Fitting an antibody Fv to a charged surface on an XRE family regulator

The site on this target, an XRE family transcriptional regulator from Paenibacillaceae, is rich in arginine and lysine, with a few acidic and nonpolar side chains among them. A binder must bury enough surface to hold on without stranding charges away from water or forcing like charges together. All structures and binding changes described here come from a computer model, and none has been measured.

Target sequence: MAKRRFVTNIQEVRKERGMTQQEVGQGFRKPVDITMISRWERGVVRPTATNLLELARVLKINPAKLHFVEDRQDSL

Starting Fv: VH: QVQLVQSGAEVKKPGASVKVSCKASGYTFTDYSIHWVRQAPGQGLEWMGEIFPYNGDTNYNEKFNTRVTMTRDTSTSTVYMELSSLRSEDTAVYYCVLHIHDDDDHTKSYWGQGTTVTVSS VL: DIQLTQSPSFLSASVGDRVTITCSASTSVYELEWYQQKPGKAPKLLIYTDDKLESGVPSRFSGSGSGTEFTLTISSLQPEDFATYYCHQPYDSSLTFGQGTKLEIK

Modelled complex:
Amino acid sequence: MAKRRFVTNIQEVRKERGMTQQEVGQGFRKPVDITMISRWERGVVRPTATNLLELARVLKINPAKLHFVEDRQDSL
Amino acid sequence: QVQLVQSGAEVKKPGASVKVSCKASGYTFTDYSIHWVRQAPGQGLEWMGEIFPYNGDTNYNEKFNTRVTMTRDTSTSTVYMELSSLRSEDTAVYYCVLHIHDDDDHTKSYWGQGTTVTVSS
Amino acid sequence: DIQLTQSPSFLSASVGDRVTITCSASTSVYELEWYQQKPGKAPKLLIYTDDKLESGVPSRFSGSGSGTEFTLTISSLQPEDFATYYCHQPYDSSLTFGQGTKLEIK
């Protein structure tokens, strides 16, 4: 099972737009590889604020609807 | 069956250049960056830089920025690392390294077999 | 850049001992890897994604930790385990390695 630290809708939004991880990475002003897209989608690594805004731009989504938050389901 | 196969050992004089190749197979070459790492005798591992084969973008360790050039040939799925103005302290084994996600979406590293570069008078 | 500091840098131990090596990161890292390297050989992956055992690696090796503190444990040393061990973070564009821990026979 993949280790996950963050809850995010990045993958759901990408799939709703019919985009591949490659297409998303290529859409950045400075292109990023699939490994980085995959890490963000899996909630393993938090994107920087700049990269999160680039994701929203590339995915054509209001930044307020794109979320990336720490998974604390089992913690106190 | 991801595989990185590097070119053979090199012996160079100070001031010369060396160009090491790394041929990749078993995955989509343009989707993943390839890194170069070196190890001097008796020393630890040192990251030199990376290249993204999709567009050839590079990111170099500042230590090497003025002397290293990384390129790729998408038709042969090969990346190259060229180090110029060689010094004796550049004597090392040079590795190409790939980070790719697997079917369980874990990131895993794959290494070339290494290329020994010896710089001597 | 992320800095990885291993402790100890040097360790002398006997066959059968339990050994613990730590890796401290200057900031939170994920997908930390552990490598074993013997003289004249390329580094061999032992642990990936913090605690996942690579295929063919004996179960006496284990990884644990998260965030900034990670541990490699060898539960009962075997003669073939005397080597240098490195931690490695593969996720940032500036890949980094710990300085290494040399494990020698006492």

Residues are numbered sequentially along each chain, not by an antibody scheme. Each round tests a swap on the parent, the best design up to that point. The starting Fv has no reliably predicted binding position.

Round 1 makes the heavy-chain swap D31N in CDR-H1, and computed binding goes up sharply. A defined complex emerges, in which N31 hydrogen-bonds to target Q22, rests against target I34 and pairs with it backbone to backbone. Asparagine keeps the shape of aspartate but drops its charge and adds a hydrogen-bond donor, which may suit a position near the acidic target D33. This design becomes the parent.

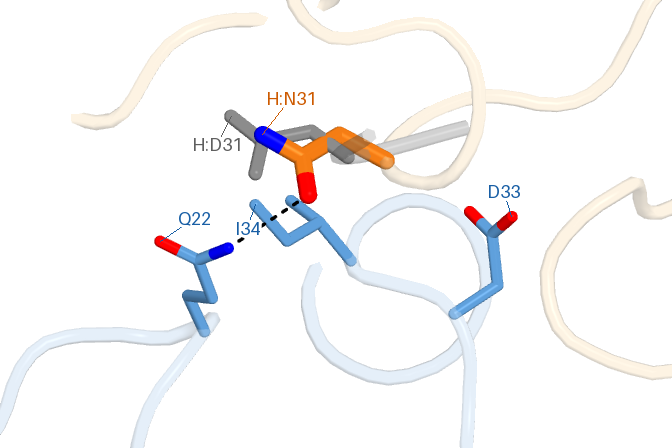
Heavy-chain D31N near target Q22, D33 and I34, with the old side chain gray, the new one orange and target residues blue. In every panel, a dashed line is a polar contact in that particular model; a bond that most other predictions lack is treated as absent in the text.

In round 2, heavy-chain K108F in CDR-H3 gives weaker predicted binding. Neither side chain holds a contact with the target, yet the Fv shifts. Heavy-chain S33 trades its contacts with target T35 for hydrogen bonds to target D33, and heavy-chain E50 loses its salt bridge to target R39. The effect is presumably indirect, perhaps through the shape of the loop.

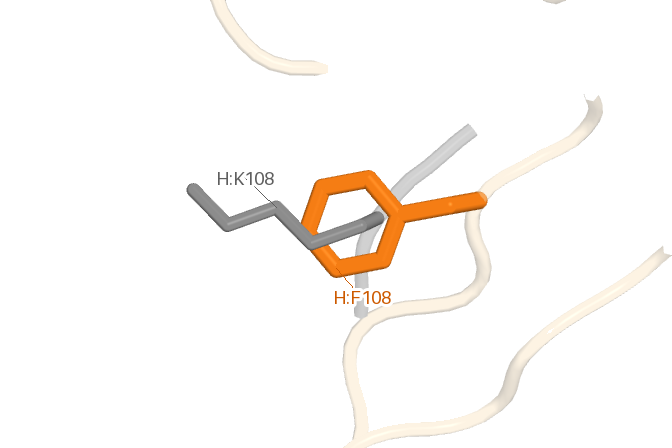
Heavy-chain K108F, with no target residue near enough to draw.

Round 3 tries heavy-chain H101T, also in CDR-H3, and the design falls far behind in the prediction. H101 lies against target R42, whereas with threonine the model cannot settle on a complex. A short, branched side chain probably cannot replace the flat ring beside that arginine.

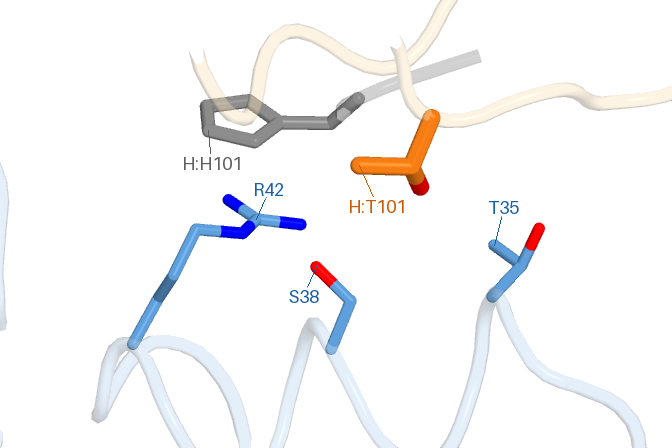
Heavy-chain H101T with target T35, S38 and R42.

With heavy-chain Y32Q in round 4, the Fv is much less likely to bind, by the model. This CDR-H1 tyrosine sits against target I34, and glutamine leaves no dependable docking position. A flexible amide is likely poor cover for a nonpolar isoleucine.

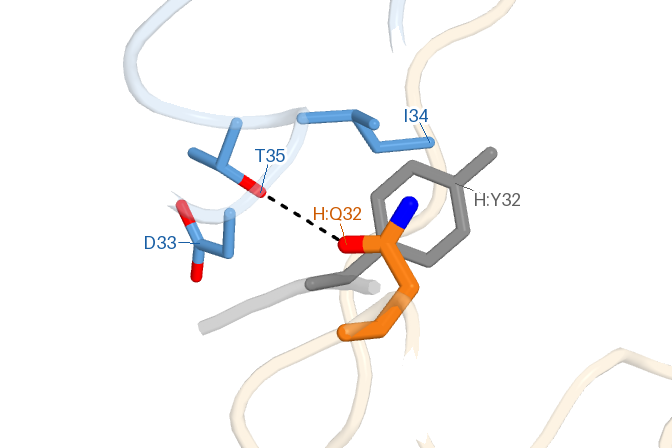
Heavy-chain Y32Q beside target D33, I34 and T35.

Round 5 tests heavy-chain Y32K, and computed binding drops steeply. Again there is no well-defined complex, even though lysine could in principle pair with target D33. Both results suggest that the ring against target I34 matters more than added polarity.

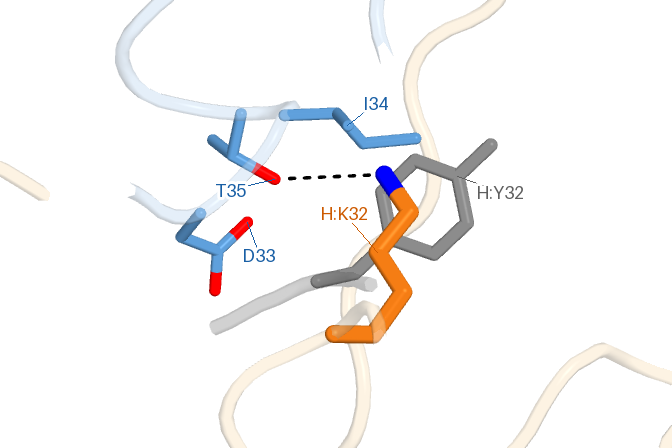
Heavy-chain Y32K beside target D33, I34 and T35.

Heavy-chain F52I in CDR-H2, the swap in round 6, makes predicted binding far weaker. F52 spans target D33, T35 and M36, and with isoleucine the placement of the Fv becomes uncertain. Nonpolar character alone seems insufficient without the breadth of the ring.

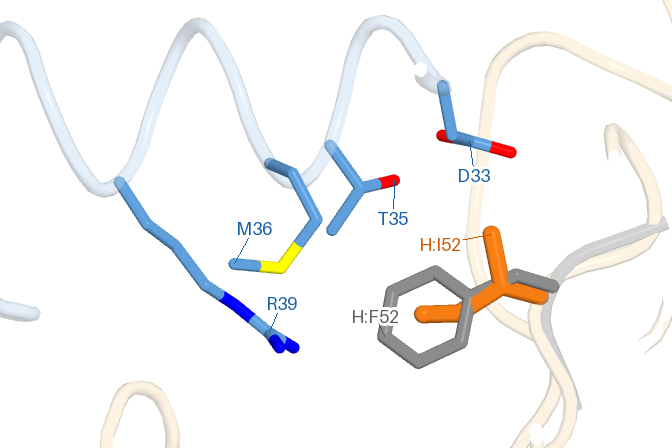
Heavy-chain F52I, laid onto the parent's pose, with target D33, T35, M36 and R39.

Round 7 introduces heavy-chain H101Y, which comes out far behind in the prediction. The histidine's contact with target R42 gives way to no reliable complex at all. Since both a smaller residue and a larger ring fare badly, the position may need histidine's particular size or hydrogen-bonding pattern.

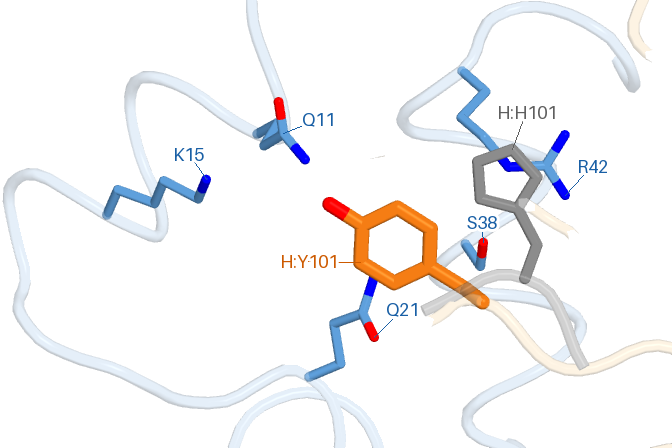
Heavy-chain H101Y, laid onto the parent's pose, with target Q11, K15, Q21, S38 and R42.

In round 8, light-chain Y30R in CDR-L1 sends computed binding down. The tyrosine lies along target K3, R4 and R5. Arginine gives up that packing and, although it hydrogen-bonds to the backbone of target R42, brings a positive charge close to target R5. Heavy-chain N55 also loses its hydrogen bond to the target P31 backbone, and light-chain Y91 its contact with target R39. Lost packing and repulsion plausibly both contribute.

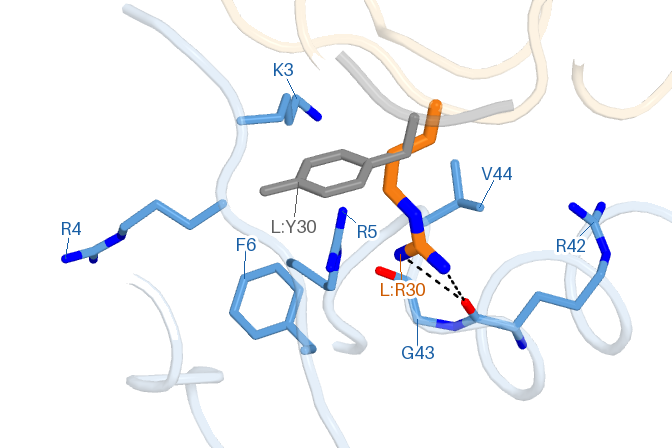
Light-chain Y30R among target K3, R4, R5, R42 and V44.

Round 9 makes light-chain Y91W in CDR-L3, and the design is less likely to bind, by the model. Y91 touches target R39, R42 and V44, while tryptophan keeps V44 and exchanges the other two for target R5. The Fv moves, breaking the bond from heavy-chain N55 to target P31 and the salt bridge from heavy-chain D57 to target K30. The larger ring may be too bulky for the parent's orientation.

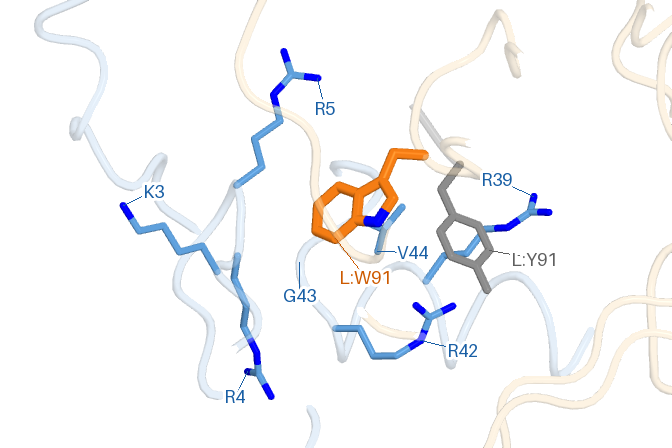
Light-chain Y91W with target R5, R39, R42 and V44.

Light-chain Y91K, in round 10, leaves predicted binding about the same. Lysine loses the tyrosine's packing, sits near the like-charged target R5 and gives up the same two heavy-chain bonds as tryptophan. The contacts do not explain this tolerance, and those lost bonds alone cannot account for round 9. The parent keeps Y91.

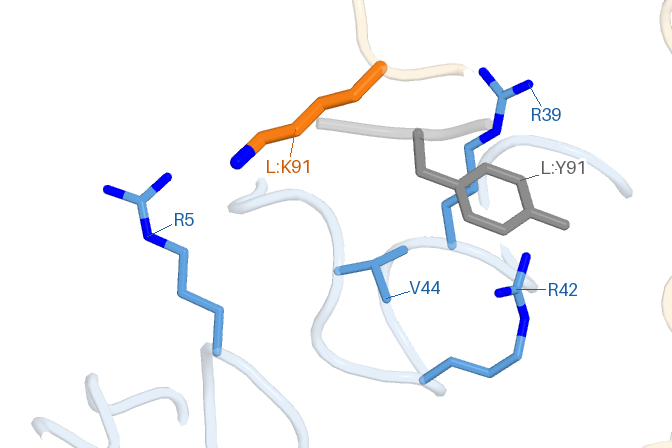
Light-chain Y91K with target R5, R39, R42 and V44.

Round 11 tries light-chain Y30L, and predicted binding is weaker. Leucine retains target R4 and R5 and adds target V44, but misses target K3. Heavy-chain Y54 gains a contact with target Q26, while light-chain Y91 again parts from target R39. Leucine brings no repulsion, so the two swaps at light-chain position 30 point to the value of the tyrosine ring itself.

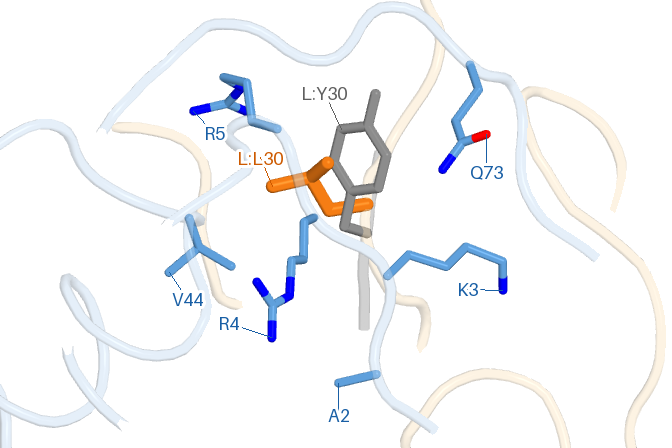
Light-chain Y30L with target K3, R4, R5 and V44.

With heavy-chain F52H in round 12, computed binding falls a long way. Where phenylalanine covers target D33, T35 and M36, histidine yields no trustworthy complex. Its ring is probably too small and polar to stand in.

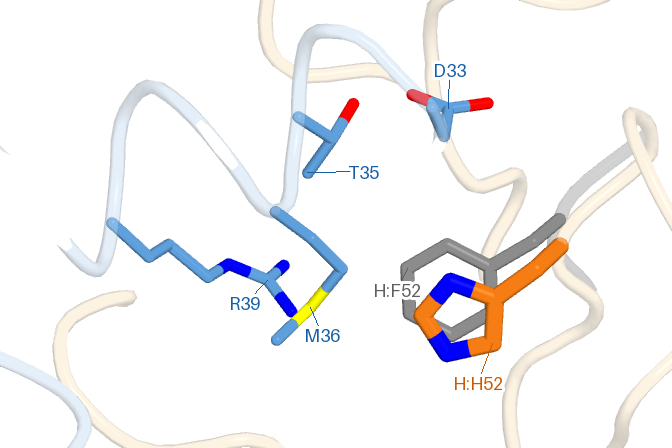
Heavy-chain F52H, laid onto the parent's pose, with target D33, T35, M36 and R39.

Round 13 makes heavy-chain Y54I in CDR-H2, which comes out far ahead in the prediction. Tyrosine touches only target P31, whereas isoleucine fits against target P31, V32 and D33. Heavy-chain S33 gains a backbone hydrogen bond to target D33, although heavy-chain F52 lets go of target T35. A compact, branched side chain appears to follow this partly nonpolar loop more closely. The new parent carries heavy-chain D31N and Y54I.

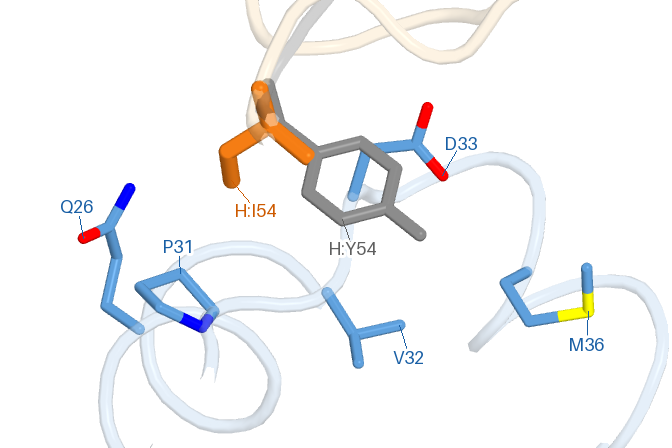
Heavy-chain Y54I with target Q26, P31, V32, D33 and M36.

Round 14 repeats heavy-chain F52I on this parent, and computed binding goes down. Isoleucine keeps target D33 but loses target M36, and a new contact between heavy-chain N31 and target Q22 does not make up for it. Unlike in round 6, the complex stays defined, which suggests that heavy-chain I54 cushions the loss of the ring.

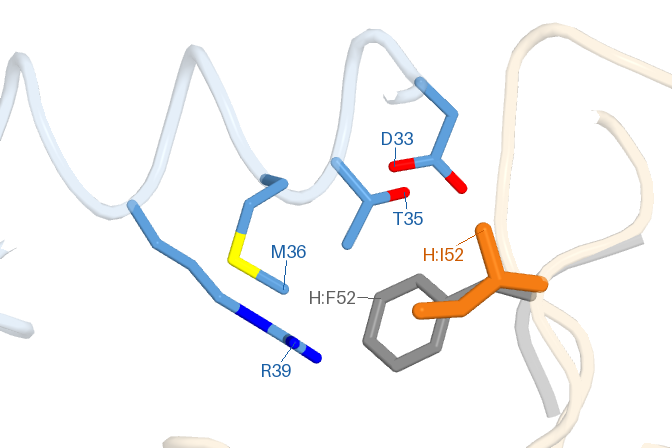
Heavy-chain F52I with target D33, T35, M36 and R39.

In round 15, light-chain D51A in CDR-L2 leaves computed binding essentially unchanged. Neither residue makes a lasting contact with the target, so this charge seems to contribute little. The swap is not kept.

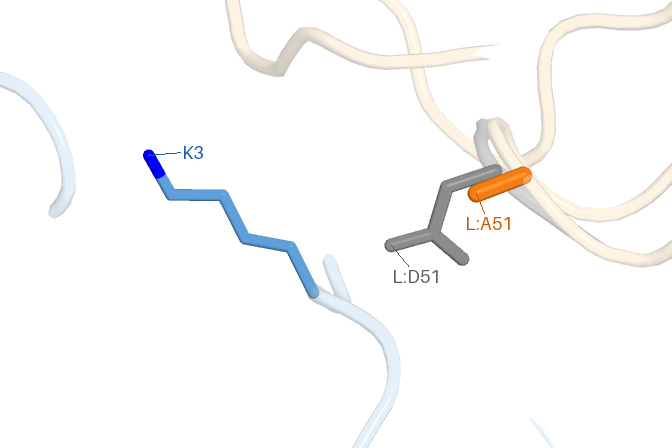
Light-chain D51A near target K3.

Light-chain E31F in CDR-L1, tested in round 16, makes the Fv less likely to bind, by the model. E31 forms a salt bridge with target R42 and touches target V44, while phenylalanine only leans on R42. The Fv shifts, and heavy-chain D103 gains contacts with target R14 and T20, but heavy-chain N55 and D57 lose their hold on target K30 and P31. The charge pair probably helps fix the orientation.

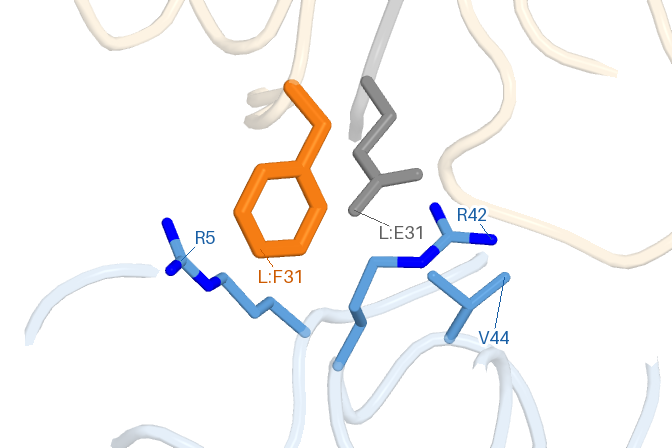
Light-chain E31F with target R5, R42 and V44.

Round 17 tries light-chain Y91P, which comes out level in the prediction. In this parent Y91 only grazes target R5, V44 and V45. Proline instead meets target R39, and heavy-chain F52 regains target T35. As with lysine, the tyrosine seems dispensable, but the swap brings no clear benefit and is not kept.

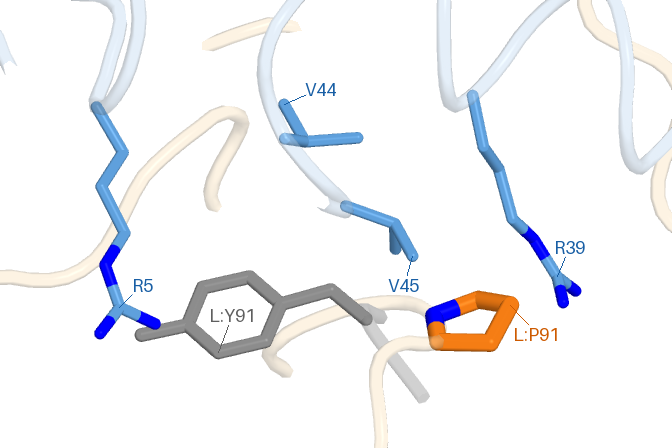
Light-chain Y91P with target R5, R39, V44 and V45.

The best design overall is that of round 13, with heavy-chain D31N and Y54I. Its predicted binding is far stronger than that of the starting Fv, and its interface is modelled with confidence.

Final Fv: VH: QVQLVQSGAEVKKPGASVKVSCKASGYTFTNYSIHWVRQAPGQGLEWMGEIFPINGDTNYNEKFNTRVTMTRDTSTSTVYMELSSLRSEDTAVYYCVLHIHDDDDHTKSYWGQGTTVTVSS VL: DIQLTQSPSFLSASVGDRVTITCSASTSVYELEWYQQKPGKAPKLLIYTDDKLESGVPSRFSGSGSGTEFTLTISSLQPEDFATYYCHQPYDSSLTFGQGTKLEIK

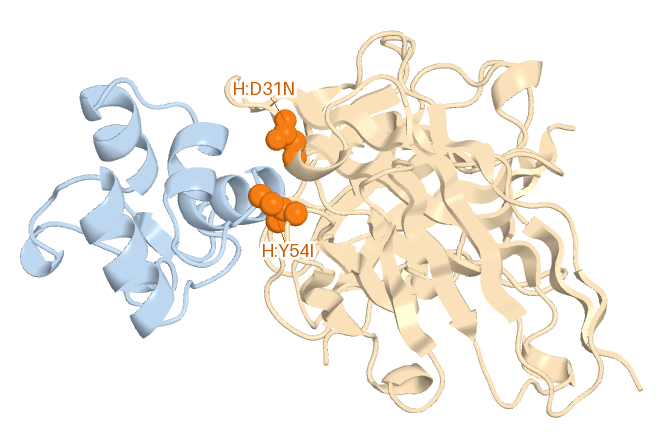
The whole final complex, with the target pale blue, the Fv pale orange and side chains that differ from the start as orange spheres.

The predictions favor close, uncharged cover of the target stretch from P31 to M36. In the heavy chain, that means a neutral amide at 31 and a ring at 32 against target I34, phenylalanine at 52 over target D33 and M36, and a branched aliphatic residue at 54 along target P31 to D33. Heavy-chain S33 and N55 add hydrogen bonds involving the backbone.

On the basic surface, the model favors heavy-chain H101 and light-chain E31 at target R42, and light-chain Y30 along target K3 to R5. Heavy-chain E50, D57 and D103 form salt bridges with target R39, K30 and R14, respectively, although no swap tests them and D103 also lies near the like-charged target E41. Light-chain 51 accepts alanine, and light-chain 91 accepts lysine or proline, without predicted gain. The predictions argue against aspartate at heavy-chain 31, phenylalanine at heavy-chain 108 and tryptophan at light-chain 91, and against giving up light-chain E31 or the rings at heavy-chain 32, 52 and 101 and light-chain 30.